Client: My target is a pyridoxamine 5'-phosphate oxidase family protein from the Terrabacteria group, possibly just one domain: MHEQNLDIYGHESIPWSRAVKQLETQVQEQGRTCWLATVGPDGSPHIAAVGAVWVDDRFYFTSGPRMRKSRNLAANPRCAVSVSLADIDVVVEGTAKKVSDMKTLERVVKVYVSLGWPAEAADGAITAPFSAPSAGRGPWDLYALTATTAVGVATKEPHGATRWHFDR

My starting minibinder is: SEEILKELKKLEKEYNMFKLFLRMMRFEYAQMDENDDLDKELRKELKEDIEEVEELKEEARKALKEFKKKHFGIN

Predicted complex (target, then binder):
Amino acid sequence: MHEQNLDIYGHESIPWSRAVKQLETQVQEQGRTCWLATVGPDGSPHIAAVGAVWVDDRFYFTSGPRMRKSRNLAANPRCAVSVSLADIDVVVEGTAKKVSDMKTLERVVKVYVSLGWPAEAADGAITAPFSAPSAGRGPWDLYALTATTAVGVATKEPHGATRWHFDR
Amino acid sequence: SEEILKELKKLEKEYNMFKLFLRMMRFEYAQMDENDDLDKELRKELKEDIEEVEELKEEARKALKEFKKKHFGIN
Repeated sequence: MHEQNLDIYGHESIPWSRAVKQLETQVQEQGRTCWLATVGPDGSPHIAAVGAVWVDDRFYFTSGPRMRKSRNLAANPRCAVSVSLADIDVVVEGTAKKVSDMKTLERVVKVYVSLGWPAEAADGAITAPFSAPSAGRGPWDLYALTATTAVGVATKEPHGATRWHFDR
Repeated sequence: SEEILKELKKLEKEYNMFKLFLRMMRFEYAQMDENDDLDKELRKELKEDIEEVEELKEEARKALKEFKKKHFGIN
């Protein structure tokens, strides 16, 4: 991982760890929405609100296979997630892939359960006793966004703006 | 007590979860294309699901309000 200081006011680079601390604790706080951008078949953008969580340096989110974002990701895995956190606005860009590993599914489901979502991992998918937002009726696929680039802009002190590039 | 505070936090999480879910579902519903055949089908399903989750949210709100009134005297 390397960083590029984008600030024009003389502030230092924002360490990636500052964004990670807030991503780990804040993405599902009341009033915060994670916005997922995907690419449609004609190159058109699509943006949807998603129930995302940040686990082990990845965004995870759920989607039903019939949803527009699922259809877009099947044809083009390139995507981005944006969220406004308490003292930094963050955009993460990369590719999303379905998670089929039950160990990962169970770990991420525990995070959703800790947030109050009565989710279960079963048969390579996620279920719940009611329809999930943005995912439709279950069962749902879990997607993992692997970041290639991120941008953070501080909205409180210490101020700054930084682009992070991740090794593949 | 610690048990009362733990239960309060559980009830607050449940209510906040339903509020968040509805906000996302309503936005997803609003973005569906009425002229797309698959979106027409999904839109009808999502409308029914929103109505279900609205009821669950109201139940959670009432449970939280009653718990606060009982244990903290707050209406």

Where does it sit?

Consultant: The binder's first helix lays Met17, Phe18, Phe21, Met24 and Phe27 over a largely nonpolar target surface that includes Trp35, Ala49, Val50, Trp117, Phe130 and Pro133, while its Glu28 pairs with target Lys69. The second helix presents acidic side chains to target Arg66, Arg68, Arg71 and Arg137. Every structure and binding effect I describe is a computational prediction, not a measurement.

Client: With that design as the baseline, would you expect Glu45→Asp and Glu52→Gln to help engage the target?

Consultant: No, predicted engagement seems unaffected. Both sit in the second helix. The shorter Asp45 keeps the salt bridge to target Arg66 and also meets Arg137. Gln52 only grazes the target, where Glu52 has no lasting contact. The baseline stays.

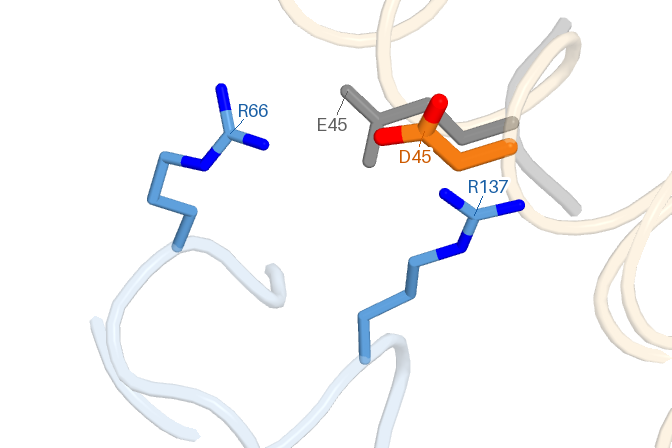
Glu45→Asp beside target Arg66 and Arg137, with the old side chain gray, the new one orange and target residues blue. The close-ups each come from a single predicted structure, whose polar contacts are dashed; only those that persist from model to model count as bonds in the text.

Client: True or false: Met24→Trp, Met25→Tyr, Leu42→Glu and Glu45→Asp together strengthen binding.

Consultant: False; predicted binding gets weaker. Trp24 covers the same target patch as methionine, Tyr25 adds hydrogen bonds to the backbone of target Ser131 and Ala132, and Glu42 joins Asp45 in pairing with Arg66. These contacts don't explain the loss, though the larger rings may fit awkwardly.

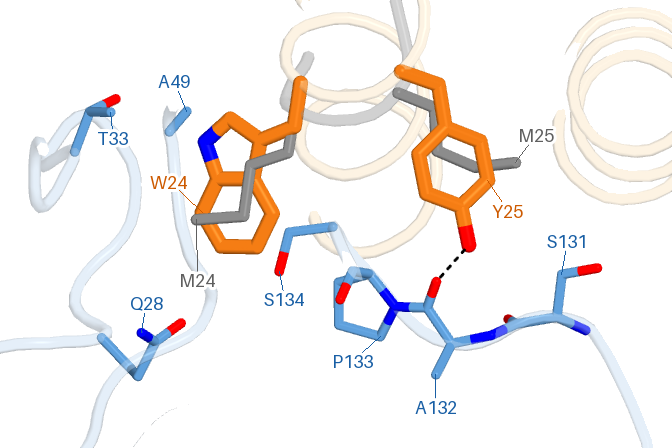
Met24→Trp and Met25→Tyr near target Ala49, Ser131, Ala132 and Pro133.

Client: Are Phe21→Ile, Met25→Phe, Glu28→His and Asp39→Tyr likely to make the binder stickier?

Consultant: No, it is predicted to be far less sticky, and its placement is too uncertain to read new contacts. The mutant gives up the ring lying against target Trp117, Phe130 and Pro133, plus the acids pairing with Lys69, Arg68 and Arg71. Any of those losses could contribute.

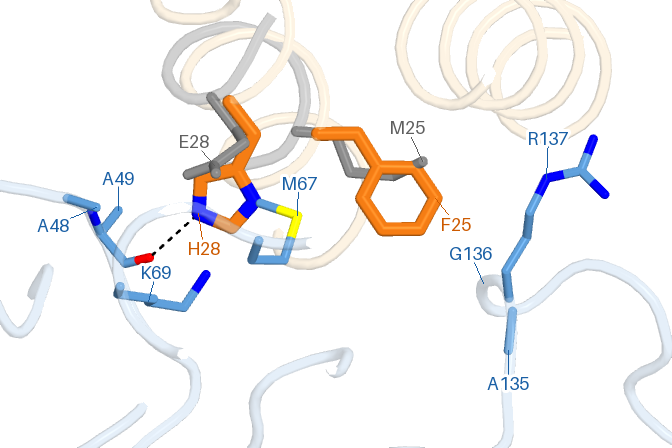
Glu28→His and Met25→Phe, with target Met67, Lys69 and Arg137.

Client: Tag the mutant carrying Lys19→Leu, Asp36→Tyr, Glu45→Gln and Asp49→Asn: better, worse or tie?

Consultant: A predicted tie. Gln45 and Asn49 lose salt bridges to target Arg66 and Arg137, but Asn49 keeps its hydrogen bond to Ser131 and adds one to the Gly136 backbone. Leu19 remains peripheral. Tyr36, in the binder's loop, rests against target Arg68, while binder Asp39 switches from Arg68 and Arg71 to Arg66. The rearrangements may offset one another.

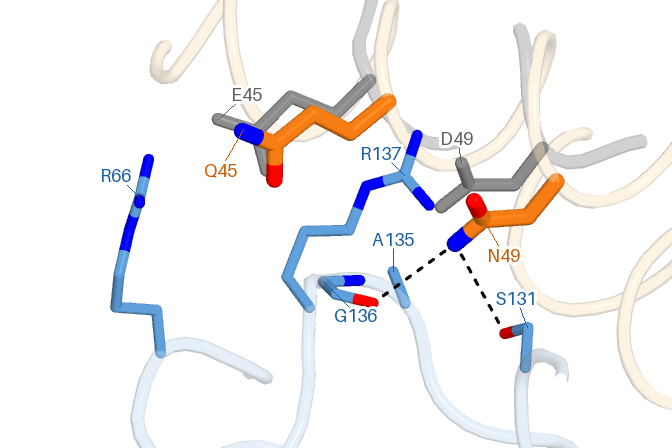
Asp49→Asn and Glu45→Gln near target Arg66, Ser131, Gly136 and Arg137.

Client: Should Glu48→Arg be considered a gain-of-binding mutation?

Consultant: No, it is predicted to be neutral. Reversing this charge removes a salt bridge to target Arg137, and Arg48 finds no regular partner. Binder Glu52, one helical turn along, takes over the pairing, which may explain the tolerance.

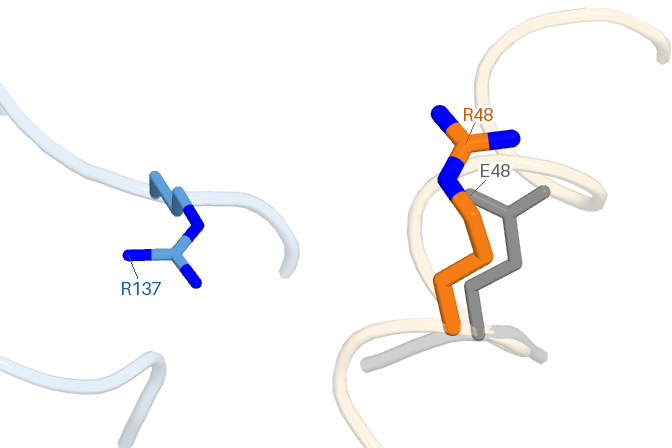
Glu48→Arg beside target Arg137.

Client: Compare the Lys19→Met, Glu52→Asp mutant with the baseline: which binds more tightly?

Consultant: Neither; the predictions look equivalent. Lys19 only brushes target Gln30, and Met19 holds no contact. Neither acid at binder position 52 engages the target here, so little changes at the interface.

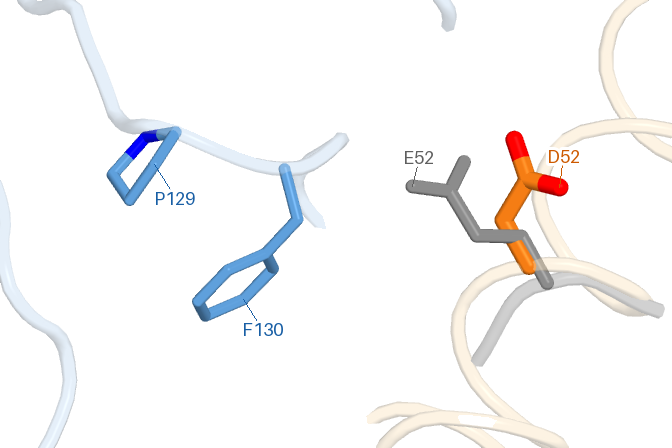
Glu52→Asp near target Pro129 and Phe130.

Client: Would you expect Phe18→Leu, Phe21→Met, Glu28→Lys and Asp39→Glu to help engagement?

Consultant: No, they are predicted to hinder it. Leu18 still meets target Phe130, and Glu39 keeps the bridges to Arg68 and Arg71. However, Met21 loses target Trp117, and Lys28 puts a positive charge beside Lys69, where glutamate supplies attraction. Repulsion is a plausible cause, though this mutant doesn't isolate it.

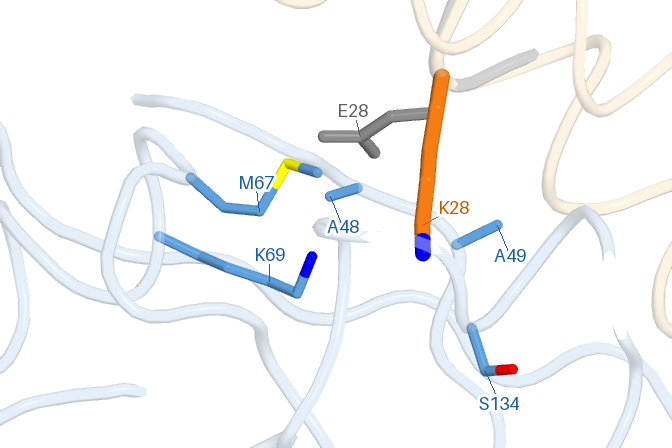
Glu28→Lys near target Met67 and Lys69.

Client: True or false: Leu20→Lys strengthens binding.

Consultant: False; predicted binding is essentially unchanged. Leucine sits at the interface's edge, whereas lysine reaches out to hydrogen-bond with the backbone of target Val27, Gln28, Glu29 and Arg32. Binder Met24 meanwhile loses touch with target Gly51. The new bonds may do little more than replace bonds to water.

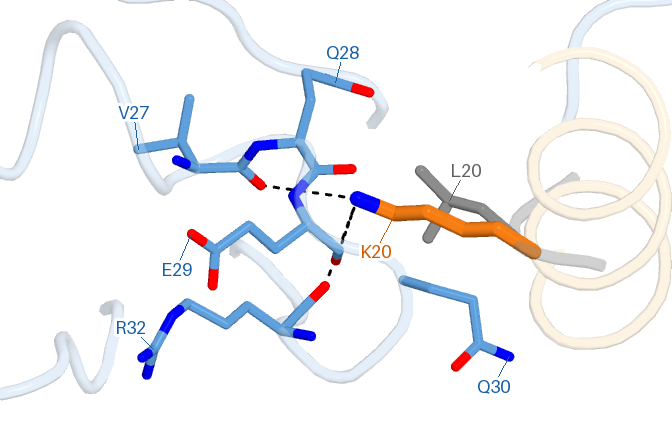
Leu20→Lys among target Val27, Gln28, Glu29, Gln30 and Arg32.

Client: Are Asn16→Arg and Glu28→Arg likely to make it stickier?

Consultant: No, likely less sticky, with no reliable modelled arrangement to inspect. Asn16 only skims target Gln30 in the baseline, whereas Glu28 lies against Met67 and pairs with Lys69. Losing that acid is therefore the likelier cause.

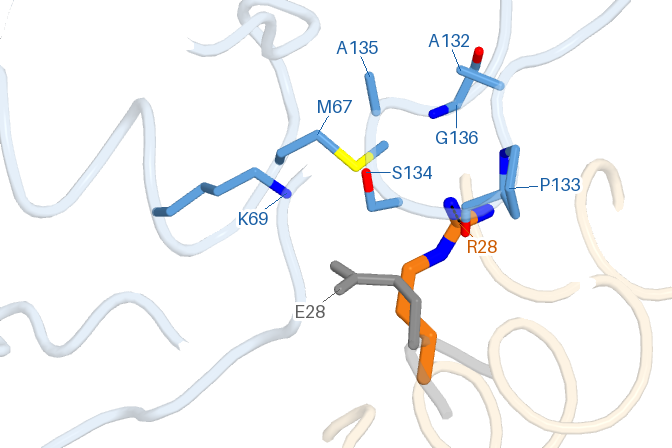
Glu28→Arg with target Met67, Lys69 and Ser134.

Client: Better, worse or tie for Glu28→Met with Leu56→Thr?

Consultant: Worse, by prediction. Met28 preserves packing against target Met67 but cannot form the Lys69 salt bridge. In the second helix, the smaller, polar Thr56 loses leucine's contact with target Phe130. Either loss could matter, and the starting design remains the baseline.

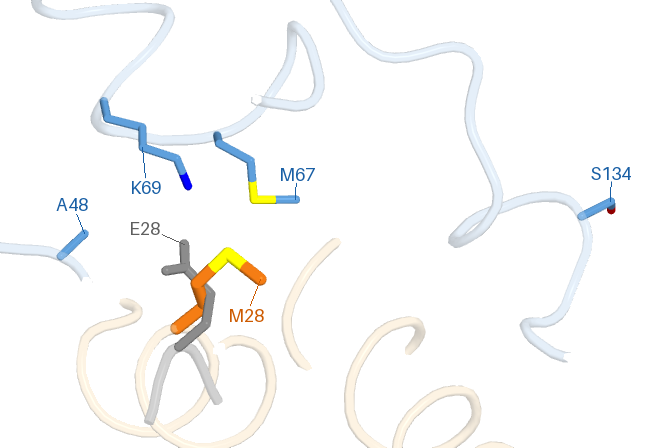
Glu28→Met beside target Met67 and Lys69.

Client: Do Phe21→His, Asp39→Glu, Asp49→Asn and Glu51→Ala make a gain-of-binding mutant?

Consultant: Yes, it gains predicted binding. His21 keeps a ring against target Trp117, though it lets go of Phe130 and Pro133. Glu39 retains the bridges to Arg68 and Arg71. Asn49 keeps its hydrogen bond to target Ser131 and cedes Arg137 to binder Glu52, while position 51 stays off the interface. Binder Arg23 also bonds to the target's Gly31 backbone. No single mutation can be credited, and all four enter the new baseline.

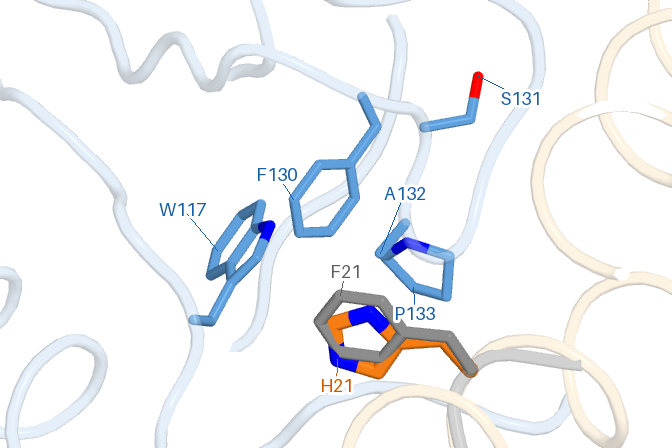
Phe21→His near target Trp117, Phe130 and Pro133.

Client: Which binds more tightly, the Met24→Ile mutant or that baseline?

Consultant: The mutant, according to the prediction. Isoleucine keeps methionine's packing against target Ala49, Val50 and Pro133, although contact with Gly51 and the Arg23 bond to Gly31 disappear. A compact, branched side chain may suit this nonpolar patch, with less flexibility to lose on binding. Ile24 is carried forward.

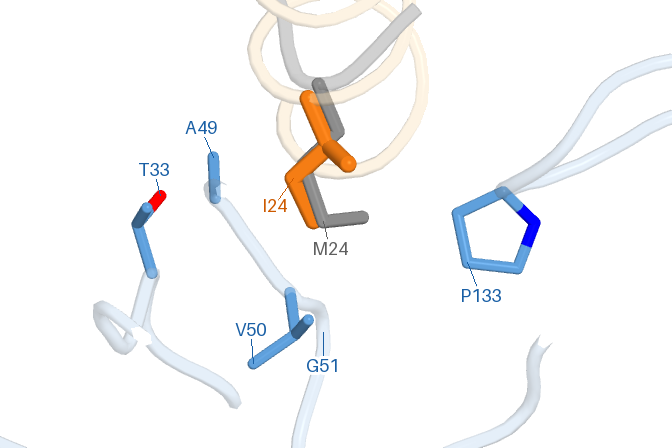
Met24→Ile against target Ala49, Val50, Gly51 and Pro133.

Client: Would you expect Ile24→Val to help?

Consultant: No, predicted engagement is about the same. Valine is a carbon smaller but similarly branched, and meets the same target Ala49, Val50 and Pro133, which fits a preference for compact side chains. The baseline keeps isoleucine.

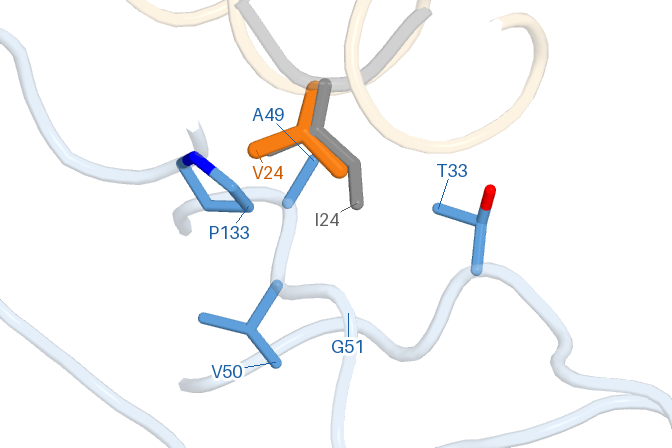
Ile24→Val against target Ala49, Val50 and Pro133.

Client: True or false: Glu39→Ala with Glu45→Val strengthens binding.

Consultant: False; modelled binding weakens. The salt bridges from Glu39 to target Arg68 and Arg71, and from Glu45 to Arg66, all go, and neither replacement holds a contact. Binder Glu41 picks up Arg66, apparently without making up the difference. Since an earlier mutant tolerates Gln45, I suspect position 39 more.

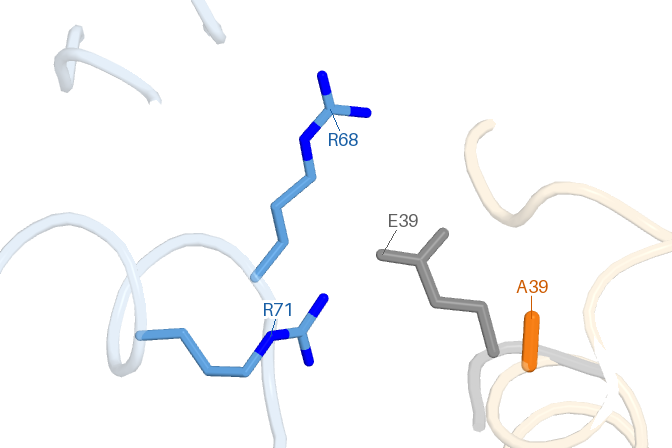
Glu39→Ala near target Arg68 and Arg71.

Client: Are Asn16→Gly and Leu38→Ile likely to make it stickier?

Consultant: Yes, likely stickier in the prediction. Position 16 has no sustained contact before or after, and Ile38 keeps target Arg66 but leaves Arg71. Elsewhere, binder Glu28 gains packing against target Pro133 and hydrogen bonds to the side chain and backbone of Ser134. A subtle repositioning may be responsible, but neither mutation is isolated. Both join the baseline.

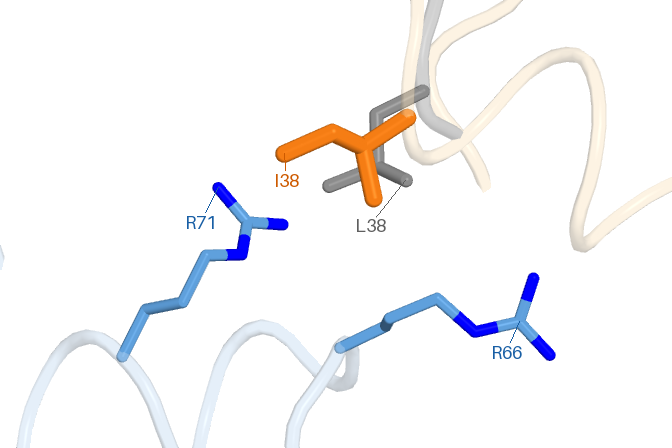
Leu38→Ile near target Arg66 and Arg71.

Client: Tag Leu20→Arg with Leu56→Trp: better, worse or tie?

Consultant: Predicted worse. Arg20 retains leucine's packing on target Gln28 and adds hydrogen bonds to Gln28 and the Leu115 backbone. Trp56 still meets target Phe130. Yet binder Met25, Glu28 and Glu52 lose their respective contacts with target Ala132, Pro133 and Ser131. The larger side chains may disturb the fit along that loop.

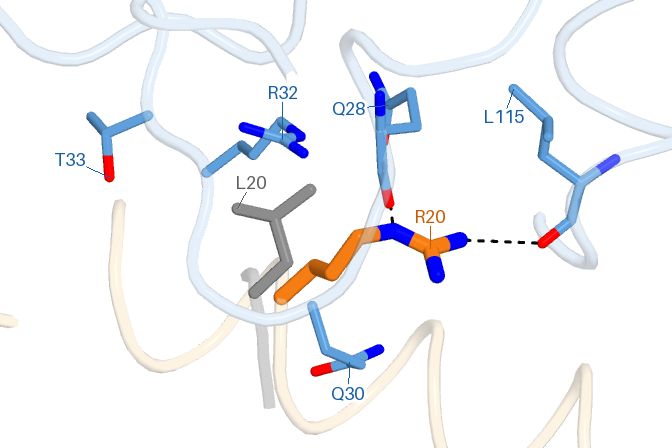
Leu20→Arg near target Gln28, Gln30 and Leu115.

Client: Should His21→Leu with Glu28→Thr count as a gain-of-binding mutant?

Consultant: No, it is predicted to lose a great deal of binding. Leu21 keeps histidine's present contacts, target Trp117 and Pro133, and adds Phe130. But the short, uncharged Thr28 loses the Lys69 salt bridge and the Ser134 hydrogen bonds, and scarcely reaches Met67 and Pro133. That seems the likelier cause, although losing the ring at 21 may contribute.

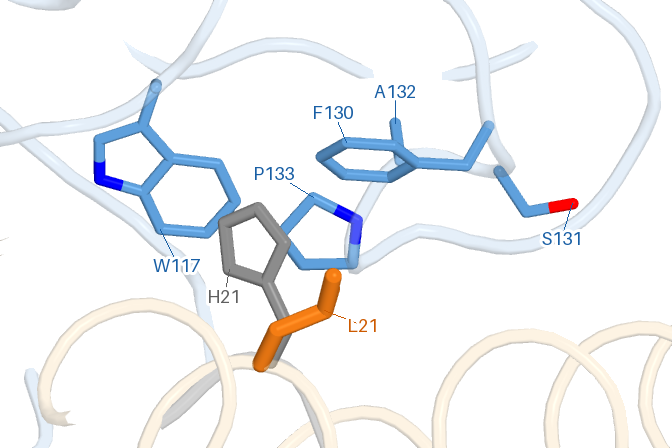
His21→Leu near target Trp117, Phe130 and Pro133.

Client: Which design comes out best overall?

Consultant: The baseline carrying Asn16→Gly, Phe21→His, Met24→Ile, Leu38→Ile, Asp39→Glu, Asp49→Asn and Glu51→Ala. It has a confidently modelled interface and is predicted to bind far better than the start: SEEILKELKKLEKEYGMFKLHLRIMRFEYAQMDENDDIEKELRKELKENIAEVEELKEEARKALKEFKKKHFGIN

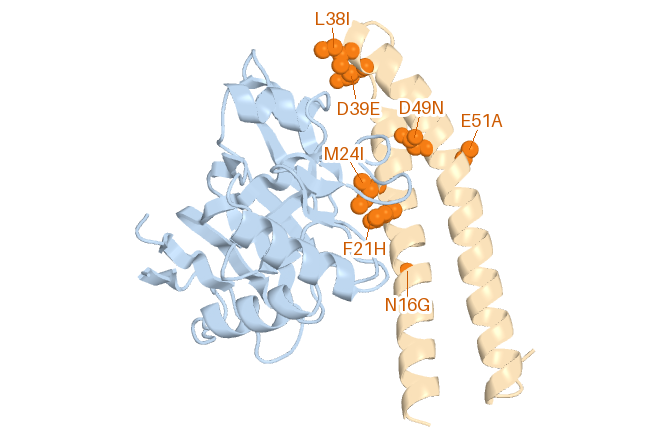
The final complex, with the target pale blue, the binder pale orange and side chains that differ from the start as orange spheres.

Client: So what does this target want from a binder?

Consultant: In the binder's first helix, the predictions favor a compact, branched hydrophobic residue at 24, isoleucine or valine, against target Ala49, Val50 and Pro133. They also favor glutamate at 28, reaching target Lys69 and Ser134. Every mutant replacing it fares worse, though each carries other mutations. Histidine at 21 suits target Trp117, but the case for a ring is tentative, because the nonaromatic replacements all coincide with losing Glu28.

The best design also keeps binder Met17, Phe18 and Leu56 around target Phe130, and binder Phe27 against target Trp35. Along the second helix, the predictions favor an acid at 39 for target Arg68 and Arg71, and accept asparagine at 49 for hydrogen bonding to Ser131. Binder positions 19, 45, 48 and 52 are more forgiving.

They argue against positive charge beside target Lys69, against stripping the acids from binder positions 39 and 45 together, and, less firmly, against tryptophan at 24 or 56. Extra hydrogen bonds at the rim do not by themselves improve predicted binding.